# Side-chain recognition between a minibinder and a HEAT repeat protein

The target was a HEAT repeat domain-containing protein from Cyanobacteriota, possibly a single domain of a longer chain. Its binding site ran across several helices, where acidic side chains and serines lay beside patches of hydrocarbon.

Target sequence: MSFLHLDEYLNKEFSPDNWSDSAVIYALELVQKLTPADWDELKSCWRERPQEWQYRCAEIISDGDSQQAIPLLLEMLETPDDELTLTAADSLRSIEAAKQNLYLNPDVLKRLQVLSQSSSIAQIIVNELLKKLPVRL

The starting design was a helical minibinder of 72 residues: MLSDAERRHARRRADLADTVLRALEAGDPSVYVALTRKLPGLYFRILEPFYSALTPSSTLEEVKAFLRRVRQ

The two are predicted to dock like this:
């Protein structure tokens, strides 16, 4: 029930202004209601969803249970879609619990370092995320 | 009175506005173009409701002033 409701909501047509102004708030409330089974369904399906759904998902799950959200956001860092990777990195840097339990494999770390060269915004987001992590080579 | 979700969203928006402002102050022209042209991207999706105040003719200082208001 909760997963299907969130899945349908993230697929709705919103203008960017409508999403960011108000519609996102309801999505954040839906994320708060997800059960472990709902999170399992989310983790099983997100790669097959449209890009805009994926960006919305990466944005809002930072407000959910961090034990569930962090592994999903880490998977999203592995995607070749730079916008999704950057959105997931921003969400991870906003999660307080992330600073204590994050591990990045070397391929993800290298990709983030390359991404950080693409813009000053990417540089700031990636550098602040990497400051939260133990560095592993 | 704002809900907890609204308060968290406002704080996240303010933090991103601060990140974007820092990038502009470092002199990154691509950020200025993305904001004034409303190009898709993370900061456009999150940095409403003031987008109507920005246009391609907005000056850099007007864009910075906009971001300072969002950061509040």
């Amino acid at each position: 029930m909760s997963f299907l409701h969130l899945d349908e909501y993230l697929n709705k047509e919103f203008s960017p202004d409508n999403w960011s102004d108000s519609a996102v708030i309801y999505a954040l409330e839906l994320v708060q209601k997800l059960t472990p089974a709902d999170w399992d369904e989310l983790k099983s399906c997100w790669r097959e969803r449209p890009q805009e759904w994926q960006y919305r998902c990466a944005e809002i799950i930072s407000d959910g249970d961090s034990q569930q959200a962090i592994p999903l956001l880490l998977e999203m860092l592995e995607t070749p879609d730079d916008e999704l990777t950057l959105t997931a990195a921003d969400s991870l840097r906003s999660i307080e619990a992330a600073k204590q339990n994050l591990y990045l494999n070397p391929d993800v770390l290298k990709r983030l370092q390359v991404l950080s060269q693409s813009s000053s915004i990417a540089q700031i987001i990636v550098n602040e995320l990497l400051k939260k992590l133990p560095v592993r080579l | 009175m704002l809900s907890d979700a609204e308060r968290r969203h406002a704080r996240r928006r303010a933090d991103l506005a601060d990140t974007v402002l820092r990038a502009l102050e470092a002199g990154d022209p691509s950020v200025y173009v993305a904001l004034t042209r409303k190009l898709p991207g993370l900061y456009f999706r999150i940095l409403e409701p003031f987008y109507s105040a920005l246009t391609p003719s907005s000056t850099l200082e007007e864009v910075k002033a906009f971001l300072r208001r969002v950061r509040q």

Structures and binding outcomes alike were computed predictions, not measurements. Each variant was made from the current lead, the best design up to that point, and compared with it.

## The acidic center and the edge near target Asp17

After R12K, the binder was predicted to bind more loosely than the starting design, which remained the lead. Arg12, in the binder's first helix, had formed a salt bridge with target Asp90 and rested against Ser91. Lysine kept the hydrogen bonds to target Ser62, Ser91 and the Glu59 backbone, but lost the bridge and the packing. Arginine's broad guanidinium group seemed to reach partners that a compact amine could not.

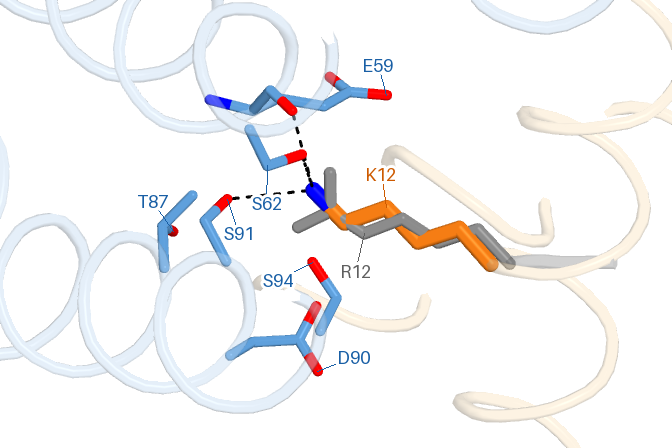
R12K, with the old side chain in gray, the new one in orange, and target residues including Glu59, Ser62, Asp90 and Ser91 in blue. Dashes in these pictures mark polar contacts in a single prediction; some don't hold up in repeat predictions, and the text doesn't count them.

For E48Y, the prediction was a neutral change, and the edit was set aside. Glu48, in the binder's third helix, had only grazed target Asp17 and Ser20. Tyrosine lay against Asp17, but a ring beside a carboxylate apparently offered little advantage.

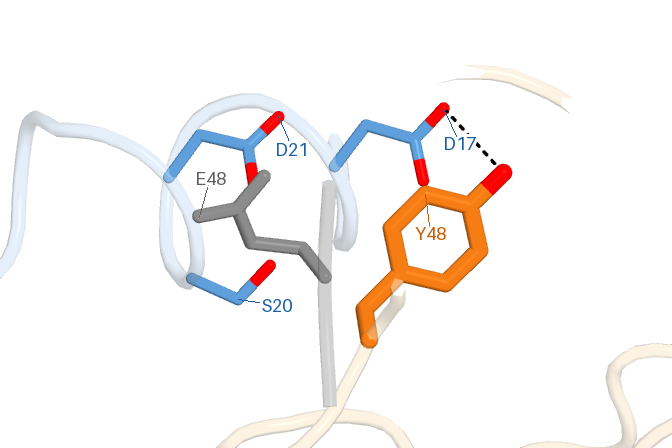
E48Y beside target Asp17, Ser20 and Asp21.

E48Q appeared to improve modeled binding and was carried forward. Where glutamate had made only marginal contact, binder Gln48 packed against target Pro16 and hydrogen-bonded to its backbone and to Asp17. An amide is about the size of a carboxylate, but it is uncharged and can donate hydrogen bonds, which probably suited this acidic edge.

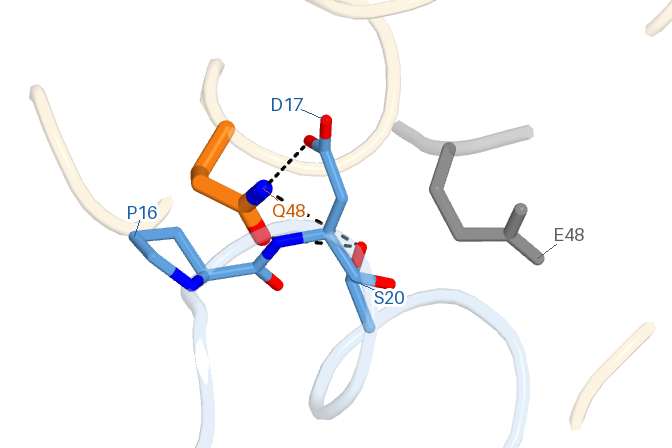
E48Q with target Pro16, Asp17 and Ser20, the old binder laid onto the new pose.

## The patch at target Ile121 and the binder's fourth helix

With A23I, the binder was expected to bind far less tightly, so alanine stayed. Ala23, in the binder's first helix, sat against target Ser120 and Ile121, and isoleucine extended that contact to Ile124. However, binder Arg22 came away from Ile124, and hydrogen bonds were lost from binder Thr19 to target Arg93 and from binder Asp28 to the Ser120 backbone. The branched side chain may have wedged apart closely fitted surfaces.

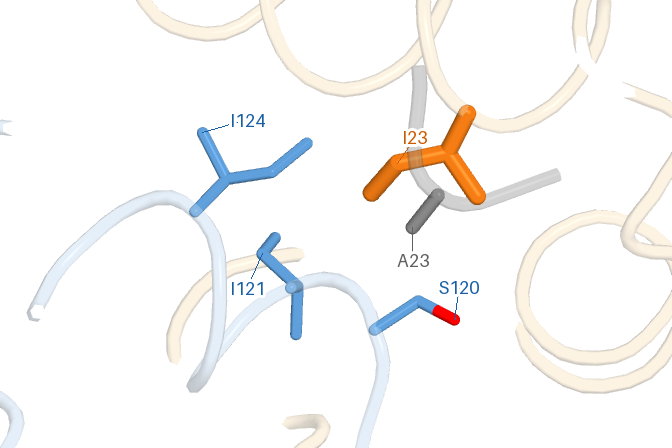
A23I facing target Ser120, Ile121 and Ile124.

Within the binder's fourth helix, F66Y increased predicted affinity and joined E48Q in the current lead. Neither ring touched the target steadily. Elsewhere, binder Arg13 gained a salt bridge to target Asp21, and binder Tyr43 gained packing against target Leu86 and a hydrogen bond to Ser118, while some other packing was lost. The added hydroxyl may have acted indirectly, by adjusting how the binder sat.

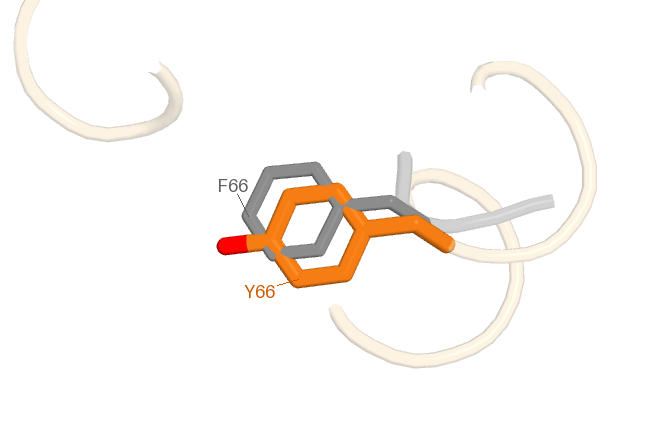
F66Y, with no target residue close enough to be drawn.

## The binder loop near target Asp82 and Glu83

After L42A, the binder was predicted to bind much as before, and leucine was retained. This loop residue had leaned on target Asp82 and Glu83, whereas alanine reached only Asp82. Binder Tyr43 lost contacts, but binder Arg45 and Ile46 gained packing against target Glu83 and Asp90, respectively, perhaps in compensation.

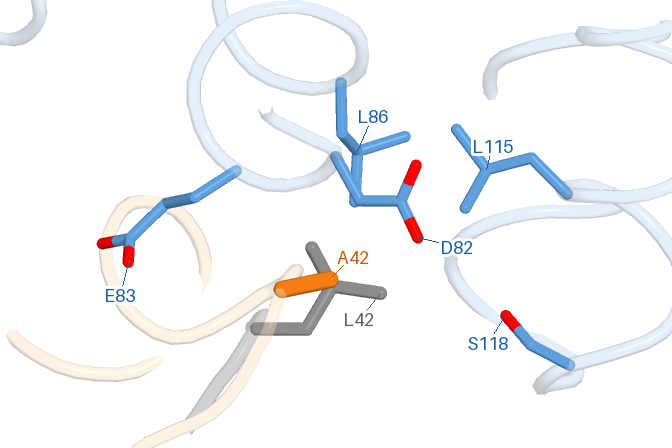
L42A near target Asp82, Glu83 and Leu86.

L42V also amounted to a neutral change in predicted binding and was not kept. Valine touched target Asp82, and binder Arg45 again took up the contact with Glu83. Together, these variants suggested that a large hydrocarbon side chain added little against this acidic surface.

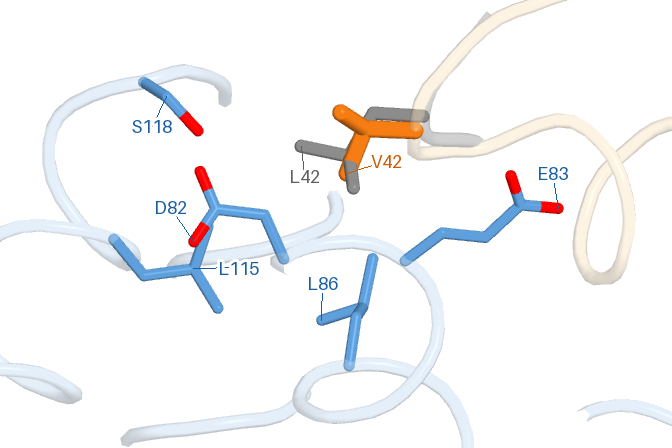
L42V near target Asp82, Glu83 and Leu86.

P40R appeared to strengthen computed binding, making E48Q/F66Y/P40R the current lead. Neither proline nor arginine at this loop position held a steady contact with the target, so the contacts did not explain the gain. A freer backbone or long-range attraction to the acidic site might have contributed.

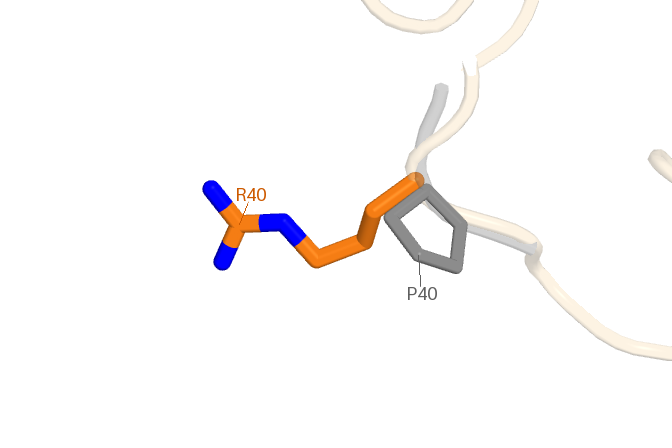
P40R, with no target residue within drawing distance.

## The third helix against target Pro16 and Ser20

With Q48F, the binder was expected to bind much less tightly, and glutamine stayed. Phenylalanine merely brushed target Ser20, giving up the packing against Pro16 and the hydrogen bonds that Gln48 now made to Asp17, Ser20 and the Pro16 backbone. Set beside glutamate and tyrosine, this result pointed to the neutral amide as the best match tried here.

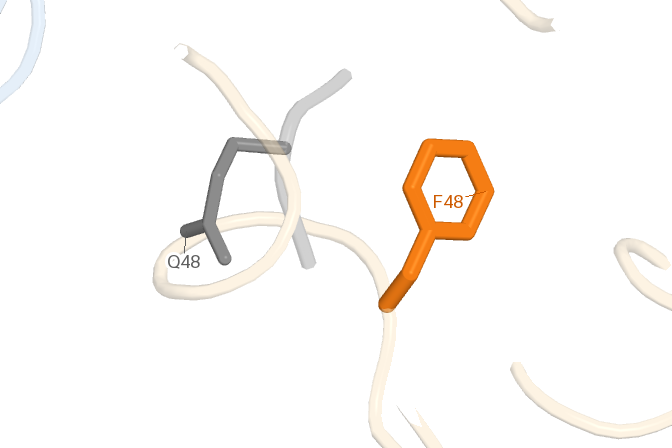
Q48F, with the old binder laid onto the new pose and no target residue near enough to be drawn.

Within the same helix, P49A decreased predicted affinity and was dropped. Binder Pro49 had rested on target Ser20, whereas alanine scarcely reached Ser20 or Asp21. Binder Arg13 also lost its hydrogen bond to the Ser20 backbone. Proline's ring probably supplied both a contact surface and a constraint on local shape.

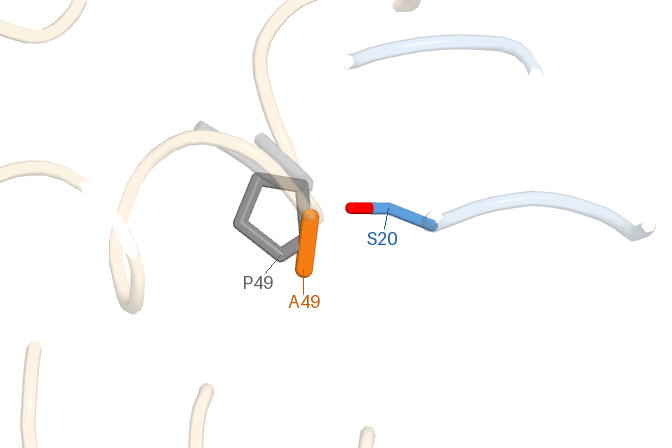
P49A beside target Ser20.

## Along the binder's first helix

After A23K, the binder was predicted to bind far more loosely, leaving the current lead unchanged. Lysine exchanged alanine's fit against target Ser120 and Ile121 for a hydrogen bond to Gln123 and packing against Ile124. Contacts shifted as far away as binder Ala5, Arg8 and His9. As with isoleucine, a larger residue seemed to disturb the seating of the helix.

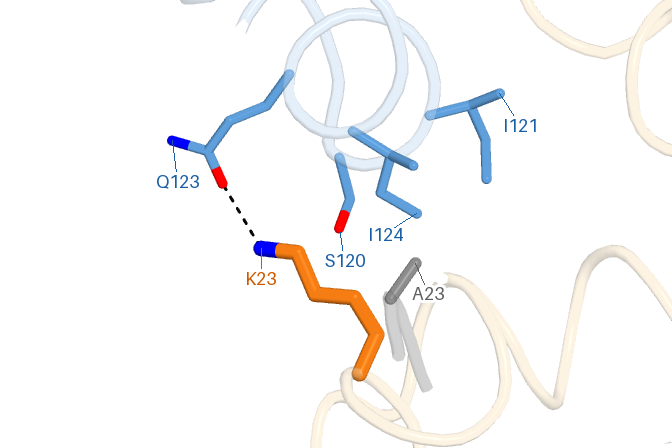
A23K among target Ser120, Ile121, Gln123 and Ile124.

The prediction for R8P was a large setback, and the edit was discarded. Binder Arg8 had lain against target Gln32 and Asp63, forming a salt bridge with the latter. The variant could not be placed reliably on the target, so its contacts were unknown. Proline removes both the charge and a backbone hydrogen-bond donor within a helix, and either loss could have mattered.

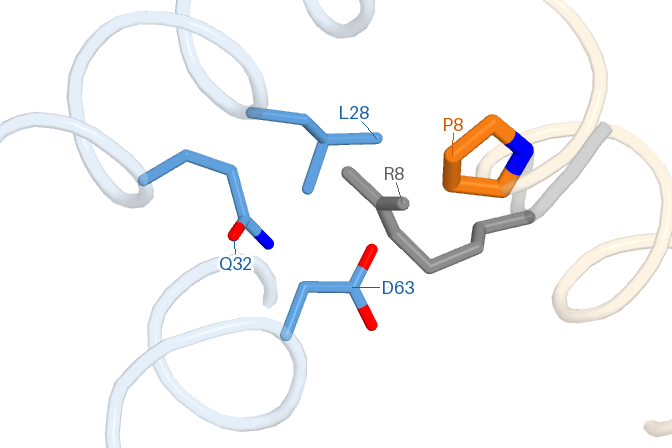
R8P with target Leu28, Gln32 and Asp63.

R13A appeared to impair modeled binding severely and was also discarded. Binder Arg13 had paired with target Asp21 and hydrogen-bonded to the Ser20 backbone, roles that a methyl group cannot fill. No trustworthy arrangement of the complex emerged, which was consistent with an anchoring role for this arginine but did not prove it.

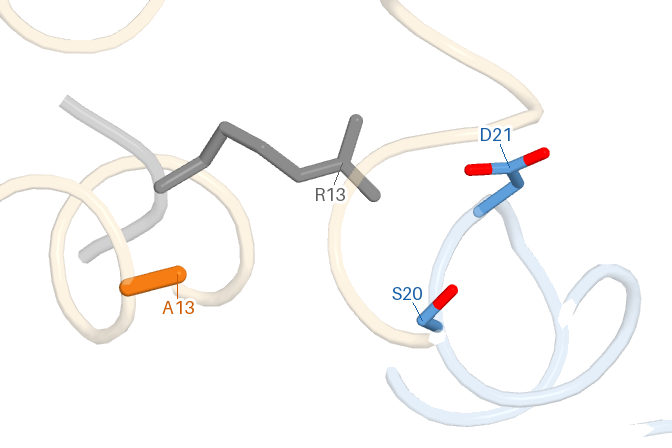
R13A near target Ser20 and Asp21, the variant laid onto the earlier design's pose.

With T19I, the binder was expected to bind about as tightly, and threonine was retained. Isoleucine lost the hydrogen bond to target Arg93 but packed against it and Ile125, keeping the contact with Ile124. Salt bridges also formed from binder Asp15 to target Arg93 and from binder Arg40 to target Glu83, while binder Arg45 approached the like-charged target Arg56. Gains and losses apparently canceled.

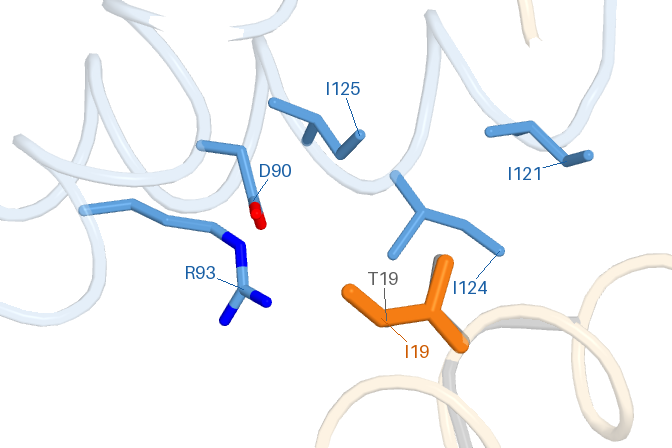
T19I facing target Arg93, Ile124 and Ile125.

## From the binder's loop into its third helix

Within the binder's loop, Y43S lowered predicted affinity and was not adopted. Tyr43 had nestled among target Leu86, Ser119, Ile121 and Ala122, hydrogen-bonding to Ser118 and Ser119. Serine made only a backbone hydrogen bond to target Glu83. It retained a hydroxyl, but presumably lacked the ring needed to cover the nonpolar patch and reach the serines.

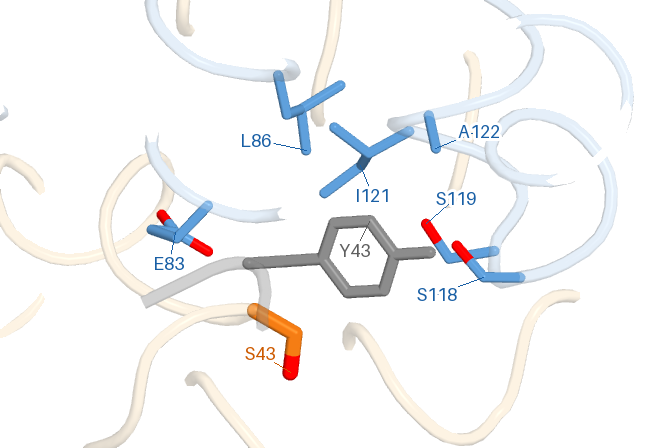
Y43S with target Glu83, Leu86, Ser118, Ser119, Ile121 and Ala122.

After S52K, predicted binding stayed much as before, and the edit was left out. Binder Ser52, in the third helix, had hardly touched target Asp17, whereas lysine formed a salt bridge with Asp21. That carboxylate already had a partner in binder Arg13, and a further ion pair may barely have repaid the cost of shedding water.

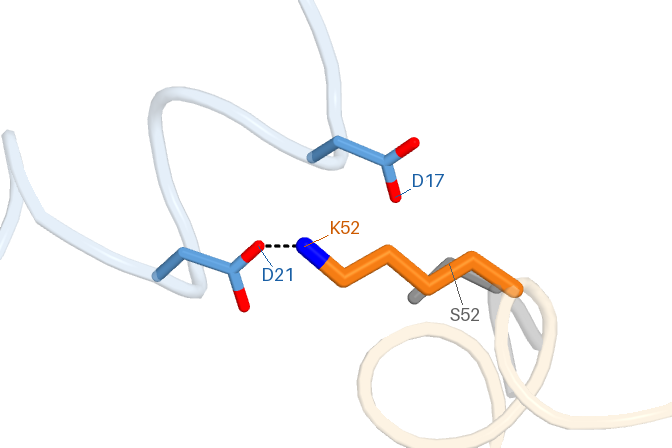
S52K near target Asp17 and Asp21.

For P49T, the computed outcome was a major setback, so proline remained. Like alanine, threonine only skimmed target Ser20 and Asp21, and binder Arg13 lost its hydrogen bond to the Ser20 backbone. This time Arg13 also lost its salt bridge to Asp21, which might explain the larger penalty.

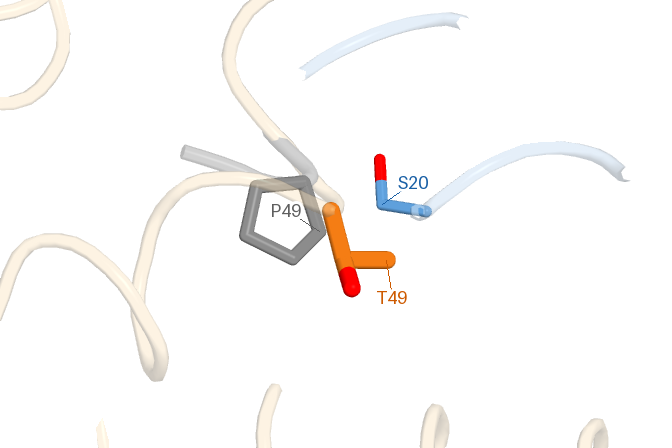
P49T beside target Ser20.

## The interface as a whole

The best design overall carried E48Q/F66Y/P40R. Its predicted binding was far better than that of the starting design, and its interface was modeled with confidence.

Final sequence: MLSDAERRHARRRADLADTVLRALEAGDPSVYVALTRKLRGLYFRILQPFYSALTPSSTLEEVKAYLRRVRQ

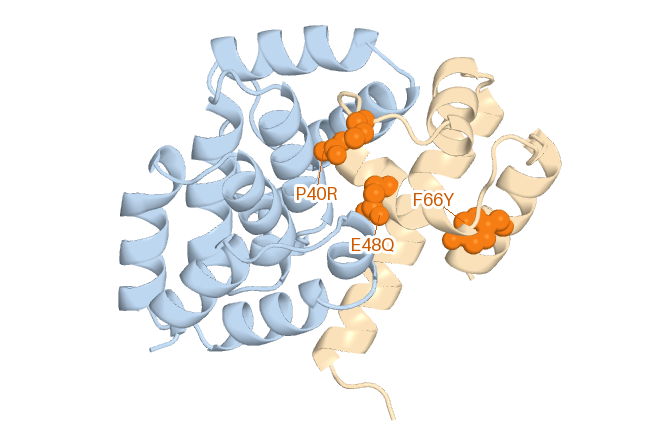
The final complex, with the target in pale blue, the binder in pale orange and the side chains of E48Q/F66Y/P40R as orange spheres.

The predictions favored a binder that met the target's acidic surface with arginines at positions 8, 12 and 13 of its first helix. They also favored a small alanine at binder position 23, against target Ser120 and Ile121, and a tyrosine at 43, whose ring and hydroxyl served a mixed nonpolar and polar patch. At the edge formed by target Pro16, Asp17 and Ser20, the preferred binder residues were the hydrogen-bonding Gln48 and the rigid Pro49. Binder Arg40 and Tyr66 were favored without steady target contact, while positions 19, 42 and 52 tolerated the alternatives tried.

The changes to avoid, by these predictions, were bulk at binder position 23, phenylalanine at 48, removal of the ring at 43 or 49, and replacement of those first-helix arginines, even by lysine at 12. A new contact at the edited residue was not enough by itself, and had to be weighed against the contacts disturbed elsewhere.